User: A tryptophan on one of the target's helices lies amid the site this nanobody covers. The target is a DUF6933 domain-containing protein from Paenibacillus, possibly just one domain of it.

Target: MEPARKRFKLLVIHKRYLKPTRMKGLTHMLLIKATKDTLKDLHINPEPVLETDLFFSWHVNIFTLYRKKNYVFMNDLSRLSLTISGIRSNQANRLQEIFITNLMRYLTLEDIPEKLIEFYIKNCNEMVITKTDNRSVRSTLNEIMMIMKSLEYNKDGFEDQDHRHKWNNRIIYKPIDYKEPIDVFIKELTDRYKNKG

Starting nanobody: EVQLVESGGGVVQPGGSLRLSCAASGSISRLSIMAWYRQAPGKQRELVALIRSAGSTDSADSVKGRFTISRVNAKDTVYLQMNSLRPEDTALYYCYMAQLVGFDVLYYWGQGTLVTVSS

Predicted structure:
């Protein structure tokens, strides 16, 4: 009945797109703002960051869900979230690929045009892992974690991560004026695409 | 399918209380968000309070401390307890629900119940 899920070809996220560049006008950094527990699990020290773009910044925390380790990422601007299982300790060098692959899968599920998805991804050419900031984003991240834990406790699980992401990204929060995170993300993505230089 | 029916609206004096009810009928998922919105004449519809499937709640700053949302899952009913009512709370109050059904998130609105706060 359901057609096979499309696999993103990692060729769209070719190593050349992932190579660091020093030219500010060509790419943006993907900034991952990790909690202390997440930094410990990845076995990394955070890098200092002077300038951030909230649309390309994501907070991340680690937690246990259904007896499995999960990383939950939340976009600083839109509160869009992704929950990813199966990331092993010390996999910081693969984190960018894993995150981008899961993000592309979800955005495709939301029927976002491929050209817009590619626009976002090409601005994620370099990943930098730093400390958490912004109490509002951290509070919202904690809230979705508690919601997921509560659903686990009540045995109200999802069939897969695709269903979880569809639901989670329609939970509304005060810091985004009670809009759905997916709508906020799409609006910002569309606006930036129209204004790309 | 899901239908939402509001009740409990009416006329009340400033400082008074009302309790709005919204009964949901049909196939109700435990993966649901229920909320109350309101729309005063000439204004945009605004969120008043929400309750998530996990039980967490939130409310607009303008009603915080005065309005309380609650949910009774066994009756598929959400309530809005409105205390210390003010004339600016006068509006048509709408029940709202979003739920996950299969792969889709579906959205439902009630018809609204009128609350008038006047001396």
């Amino acid at each position: 009945m359901e057609p096979a899920r499309k696999r993103f070809k990692l060729l769209v996220i070719h190593k050349r797109y992932l190579k660091p560049t020093r030219m500010k006008g060509l790419t943006h950094m993907l900034l991952i703002k990790a909690t202390k527990d997440t930094l410990k699990d990845l076995h990394i020290n955070p890098e200092p960051v002077l300038e951030t773009d909230l649309f390309f910044s994501w907070h991340v925390n680690i937690f246990t869900l259904y007896r499995k380790k999960n990383y939950v990422f939340m976009n600083d601007l839109s509160r869009l979230s992704l929950t990813i299982s199966g990331i092993r300790s010390n996999q910081a060098n693969r984190l960018q690929e894993i995150f981008i692959t899961n993000l592309m899968r979800y955005l495709t599920l939301e029927d976002i045009p491929e050209k817009l998805i590619e626009f976002y991804i090409k601005n994620c050419n370099e990943m930098v892992i730093t400390k958490t900031d912004n109490r509002s984003v951290r509070s919202t991240l904690n809230e979705i974690m508690m919601i997921m834990k509560s659903l686990e406790y009540n045995k109200d699980g999802f069939e897969d991560q695709d269903h979880r992401h569809k639901w989670n990204n329609r939970i509304i929060y005060k810091p985004i004026d009670y809009k759905e995170p997916i709508d906020v993300f799409i609006k910002e993505l569309t606006d930036r695409y129209k204004n790309k230089g | 399918e899901v239908q939402l029916v509001e009740s409990g609206g009416g006329v009340v004096q400033p400082g008074g209380s009302l309790r709005l009810s919204c009964a949901a009928s049909g196939s109700i998922s435990r993966l649901s968000i229920m909320a109350w919105y309101r729309q005063a004449p000439g204004k945009q519809r605004e969120l008043v309070a929400l309750i998530r499937s996990a039980g967490s709640t939130d409310s607009a700053d303008s009603v915080k401390g005065r309005f309380t949302i609650s949910r009774v899952n066994a009756k598929d009913t959400v309530y809005l307890q409105m205390n210390s009512l003010r004339p600016e709370d006068t509006a048509l109050y709408y029940c709202y629900m979003a739920q996950l059904v299969g792969f889709d998130v579906l959205y439902y609105w009630g018809q609204g119940t009128l609350v008038t706060v006047s001396s």

How do the two fit together?

Reply: All structures and binding outcomes here are computed predictions, and none comes from an assay. Numbering runs sequentially along each chain, with no antibody scheme.

That tryptophan is W167. With the target's I147, L151, F158 and I171, it forms a hydrophobic surface met by the binder's three CDR loops. Around it, the binder's R30, R52 and D61 form salt bridges with the target's D156, E143 and K174, respectively.

User: What does I33→L, in the binder's CDR1, do?

Reply: Predicted binding is much stronger. I33 lies against the target's W167 and I171, whereas L33 reaches I172. Moving the side chain's branch away from the backbone may ease the fit, though the contacts alone don't explain so large a gain. This variant becomes the best design so far.

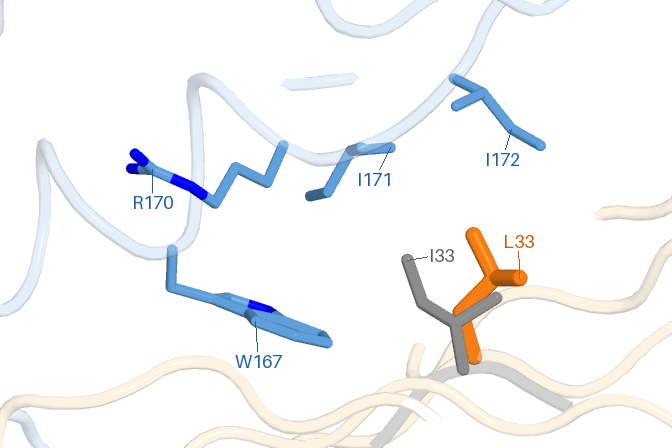
I33→L near W167, I171 and I172, with the old side chain gray, the new one orange and the target's residues blue. The close-ups each come from a single predicted structure, whose polar contacts are dashed; the text follows the consensus of the predictions, so the two can differ.

User: What about adding L31→F in the same loop?

Reply: That makes a much poorer predicted binder. L31 nestles among the target's L151, F158 and W167, but with phenylalanine no reliable binding pose emerges. The rigid ring may be too bulky for that space. Leucine stays.

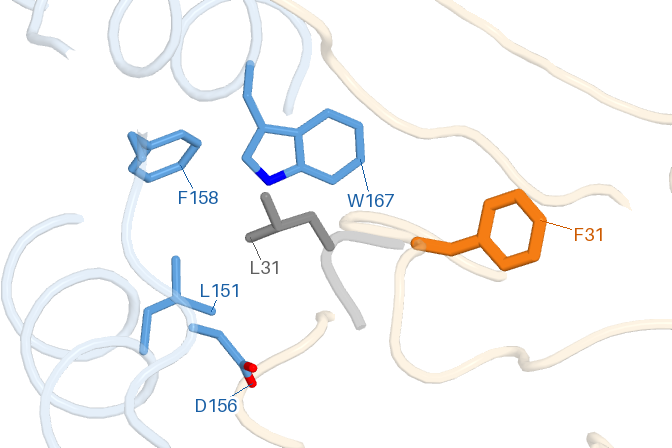
L31→F laid onto the earlier design's pose, with the target's L151, F158 and W167.

User: And L31→I?

Reply: Predicted binding is stronger, and the edit is kept. I31 gives up the target's L151 but holds F158 and W167, while the binder's R52 gains contact with I171. Isoleucine is as large and hydrophobic as leucine, so its shape probably suits these rings better.

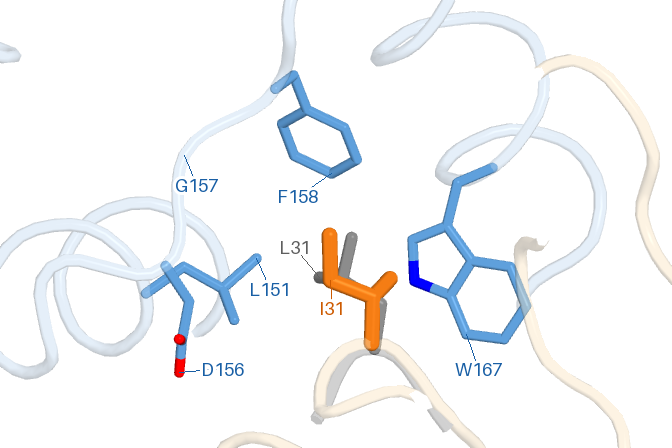
L31→I beside the target's L151, F158 and W167.

User: How does R30→Y fare together with L100→M in CDR3?

Reply: The pair gives much weaker predicted binding and is dropped. Y30 touches the target's L151, D156 and W167 but cannot make arginine's salt bridge to D156. M100 keeps leucine's contacts with F158 and W167 and adds H163. CDR1 also rearranges its contacts: S32 meets W167 and L33 meets I172, but L33 leaves W167, and I31 leaves both F158 and W167. These losses may outweigh the gains, though neither edit can be blamed alone.

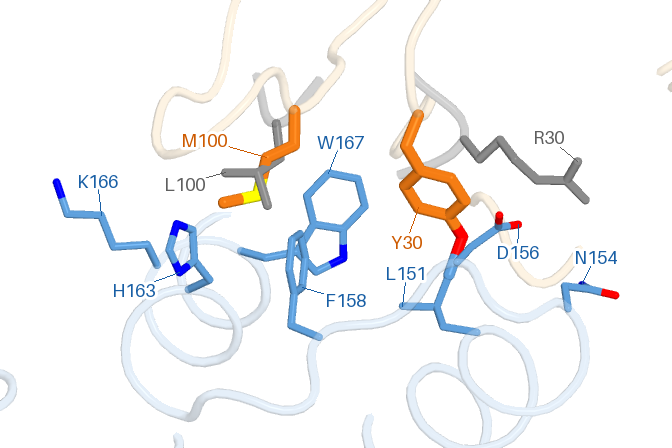
R30→Y and L100→M among the target's L151, D156, F158, H163 and W167.

User: What happens with L100→F by itself?

Reply: This variant is a much poorer predicted binder. L100 rests on the target's F158 and W167, and with phenylalanine the complex has no dependable pose. A ring could in principle suit such aromatic neighbours, but this design apparently does not accommodate it. L100 remains.

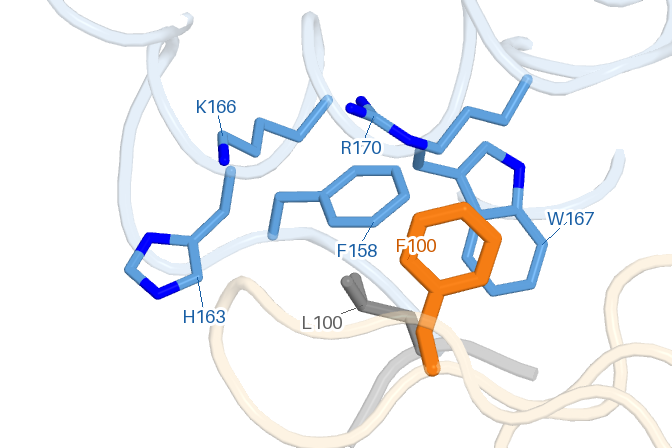
L100→F near the target's F158, H163 and W167.

User: What about A98→L, also in CDR3?

Reply: Predicted binding is far weaker, so alanine is retained. A98's methyl group sits against the target's W167, while the leucine variant cannot be placed with confidence. There is probably little spare room beside the tryptophan here.

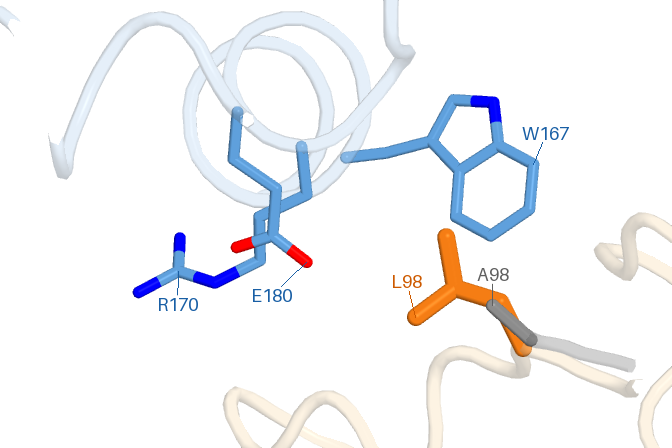
A98→L beside the target's W167, R170 and E180.

User: In CDR2, what does S53→V do?

Reply: It weakens predicted binding and is set aside. S53 only grazes the target's L151. Valine makes fuller contact with it, but the neighbouring binder residue R52 loses I171. A branched side chain may nudge the loop enough to cancel the benefit of the added packing.

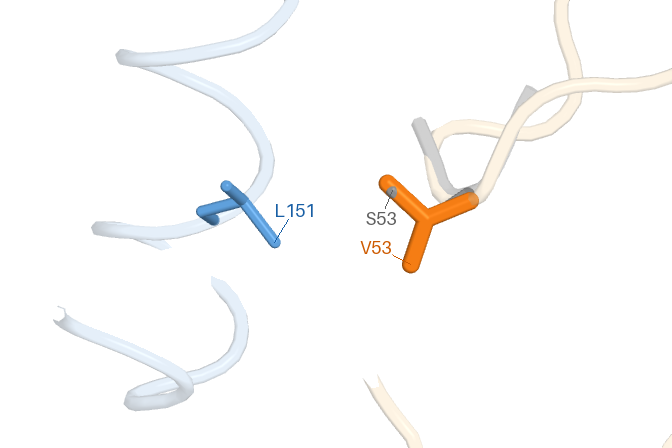
S53→V next to the target's L151.

User: And R30→S in CDR1?

Reply: The result is a poorer predicted binder. R30 lies along the target's D156 and pairs with its negative charge, whereas serine offers just a hydrogen bond. This single edit suggests that the long, positive side chain is worth having, and arginine stays.

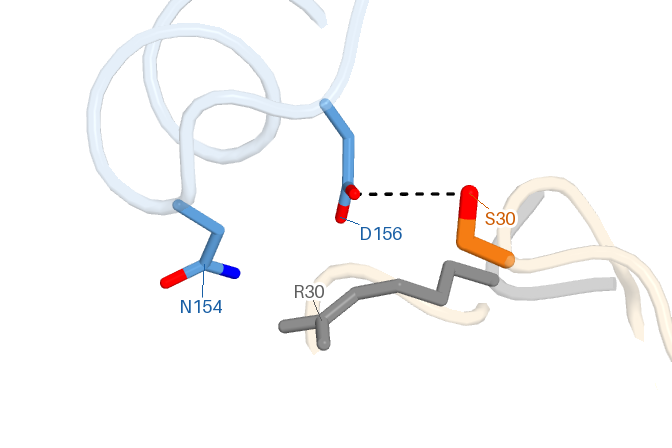
R30→S near the target's N154 and D156.

User: How does G102→P in CDR3 turn out?

Reply: Predicted binding is much weaker. G102 only brushes the target's H163, yet proline leaves the binder without a convincing pose. Glycine permits backbone angles that proline forbids, so the loop's shape may be what suffers. The edit is discarded.

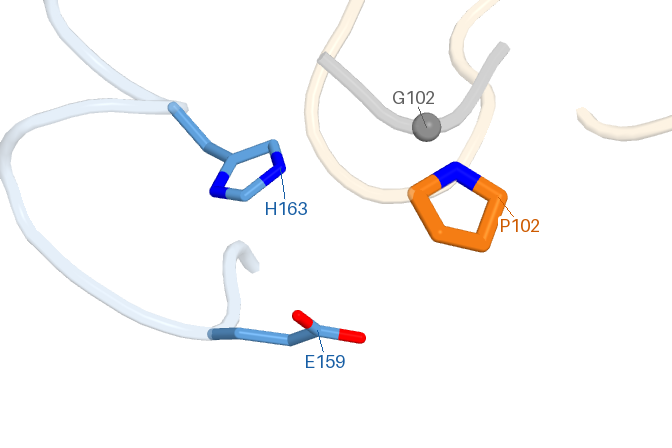
G102→P near the target's E159 and H163.

User: What does A54→T in CDR2 do?

Reply: It makes a far poorer predicted binder, and alanine remains. A54 touches the target's I147. Threonine keeps that contact and adds S150, while the binder's R52 loses I171. A hydroxyl may be unwelcome against this largely hydrophobic stretch of helix, but the contacts do not clearly account for the size of the drop.

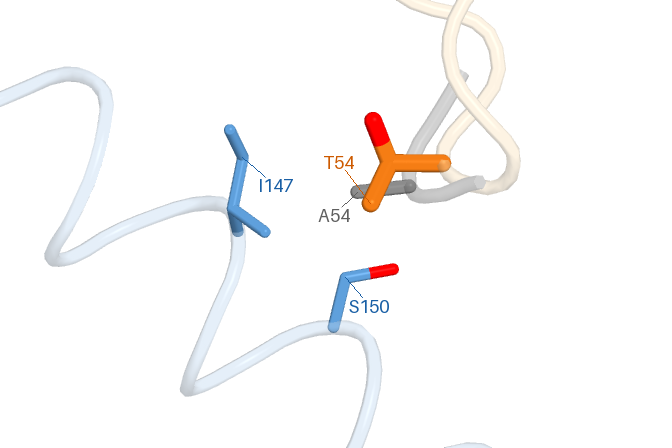
A54→T against the target's I147 and S150.

User: And F103→V in CDR3?

Reply: Predicted binding is much weaker, so the edit is left out. In the best design so far, F103 spans the target's L109, D162, H163 and K166. Valine reaches only H163, and the binder shifts. Its K64 no longer sits near the target's like-charged K174, but any relief seems too small to offset losing the ring's broad surface.

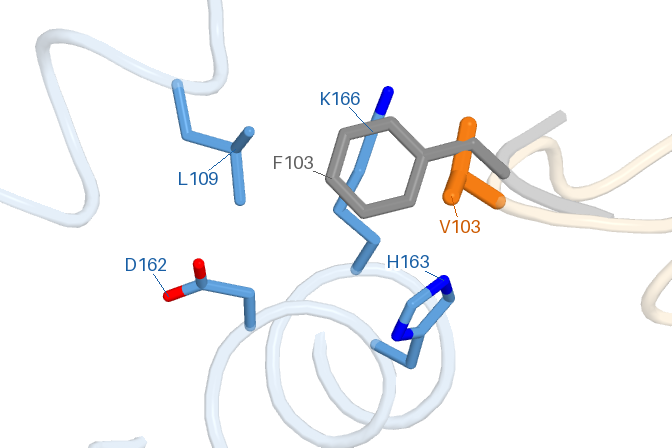
F103→V with the target's L109, D162, H163 and K166.

User: What about S53→H combined with L100→N?

Reply: Together they make a much poorer predicted binder, and neither is kept. No trustworthy pose remains. Histidine adds bulk where S53 skims the target's L151, and asparagine puts a polar amide where L100 meets F158 and W167. Either could be responsible.

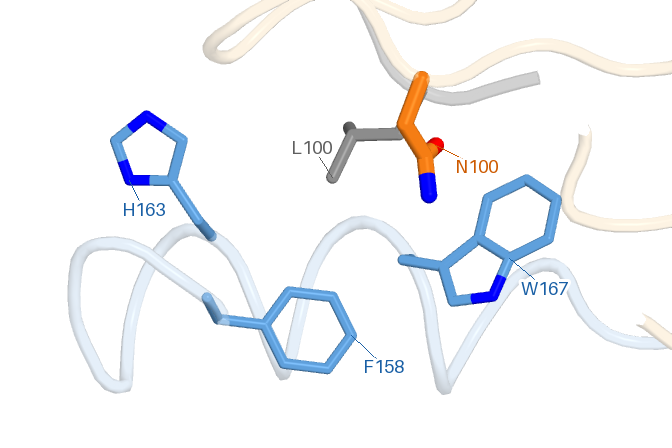
L100→N laid onto the earlier design's pose, with the target's F158, H163 and W167.

User: How does I31→S do with D58→E in CDR2?

Reply: Predicted binding is far weaker, with no settled pose. Serine removes the hydrophobic bulk that I31 presents to the target's F158 and W167. Glutamate keeps D58's charge, but its extra length could upset the hydrogen bond and packing with the target's Y178. The effects cannot be separated, and both edits are dropped.

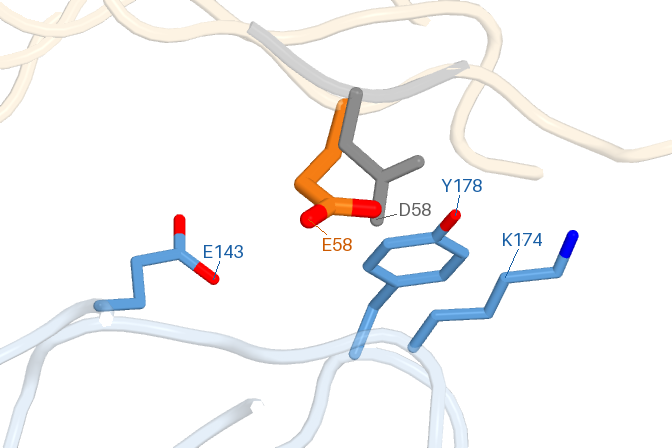
D58→E laid onto the earlier design's pose, with the target's E143, K174 and Y178.

User: And R52→W with F103→T?

Reply: This variant is a much poorer predicted binder and is not carried forward. R52 bridges to the target's E143, touches I171 and hydrogen-bonds to the backbone of I172. In a different pose, W52 lies against E143, M146 and I147 without those polar links. T103 holds no lasting contact where F103 covers L109, D162, H163 and K166. Both losses plausibly contribute.

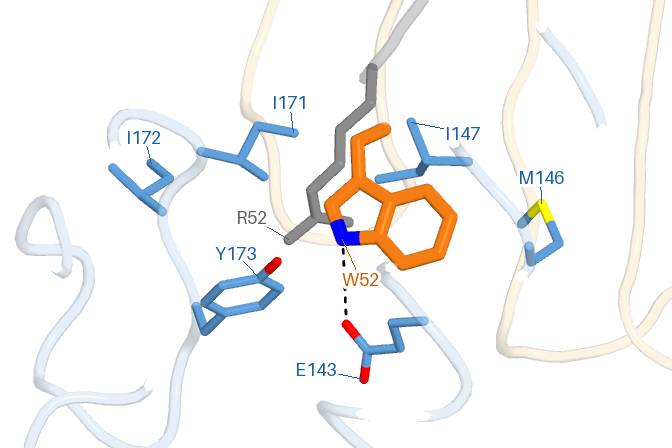
R52→W among the target's E143, M146, I147, I171 and I172.

User: What does L33→D in CDR1 do?

Reply: Predicted binding is stronger, making this the best design so far. L33, which by now lies against the target's W167, gives way to an aspartate that does the same. No new salt bridge appears, and the binder's R52 loses I171, so the contacts do not explain the gain. Position 33 apparently need not be hydrophobic.

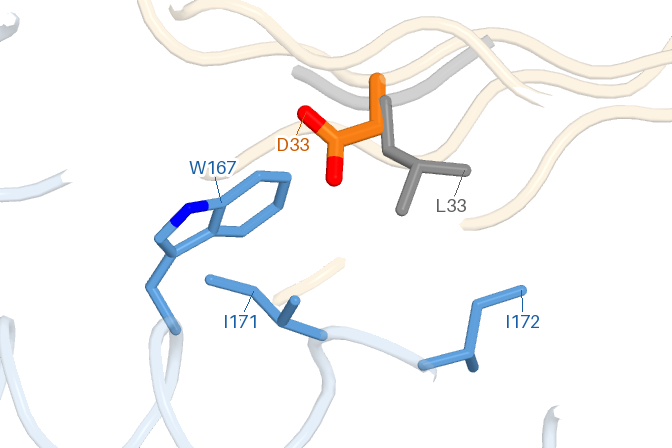
L33→D near the target's W167, I171 and I172.

User: What about A54→V together with L100→F?

Reply: The pair makes a better predicted binder, and both edits are kept. V54 extends alanine's contact with the target's I147 to S150 and L151. F100 retains F158 and W167 and adds H163 and K166, while the binder's I31 gains D156.

Valine resembles threonine without the hydroxyl, which fits a preference for nonpolar contact at 54. Yet L100→F alone gives much weaker predicted binding in the earlier design, so V54, D33 or both may help the ring fit. Neither edit of this pair can take the credit alone.

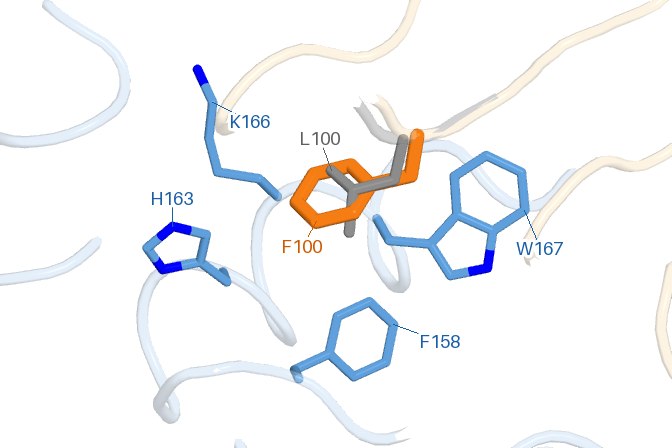
L100→F among the target's F158, H163, K166 and W167.

User: Which design is best overall?

Reply: That last variant, which carries L31→I, I33→D, A54→V and L100→F relative to the start. Its predicted binding is much stronger than the starting nanobody's, and its interface is modelled with confidence.

Final nanobody: EVQLVESGGGVVQPGGSLRLSCAASGSISRISDMAWYRQAPGKQRELVALIRSVGSTDSADSVKGRFTISRVNAKDTVYLQMNSLRPEDTALYYCYMAQFVGFDVLYYWGQGTLVTVSS

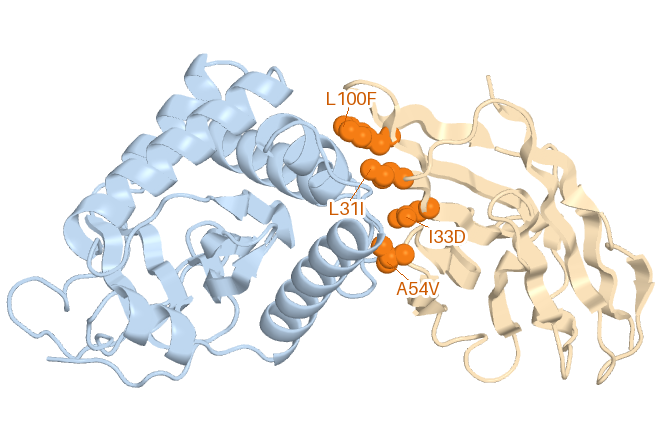
The whole final complex, with the target pale blue, the binder pale orange and side chains that differ from the start as orange spheres.

User: So what does this target want from a binder?

Reply: The predictions favor closely fitted packing around the target's W167 and F158. On the binder, that means isoleucine at 31, a small alanine at 98 and a hydrophobic residue at 100, where phenylalanine is favored only alongside D33 and V54. Aspartate does best of the residues tried at 33, for unclear reasons. Nonpolar V54 covers the target's I147 and L151, and F103's broad ring spans L109, D162, H163 and K166.

Around that core, they favor the binder's R30 paired with the target's D156. The best design also keeps R52 against E143, and D58 against K174 and Y178, though those binder positions change only in paired edits.

They disfavor extra bulk at 31 or 98, valine at 53, threonine at 54, proline at 102, a smaller side chain at 103 and losing the charge at 30. Added contacts alone do not ensure stronger predicted binding, and the same edit can fare differently as the rest of the binder changes.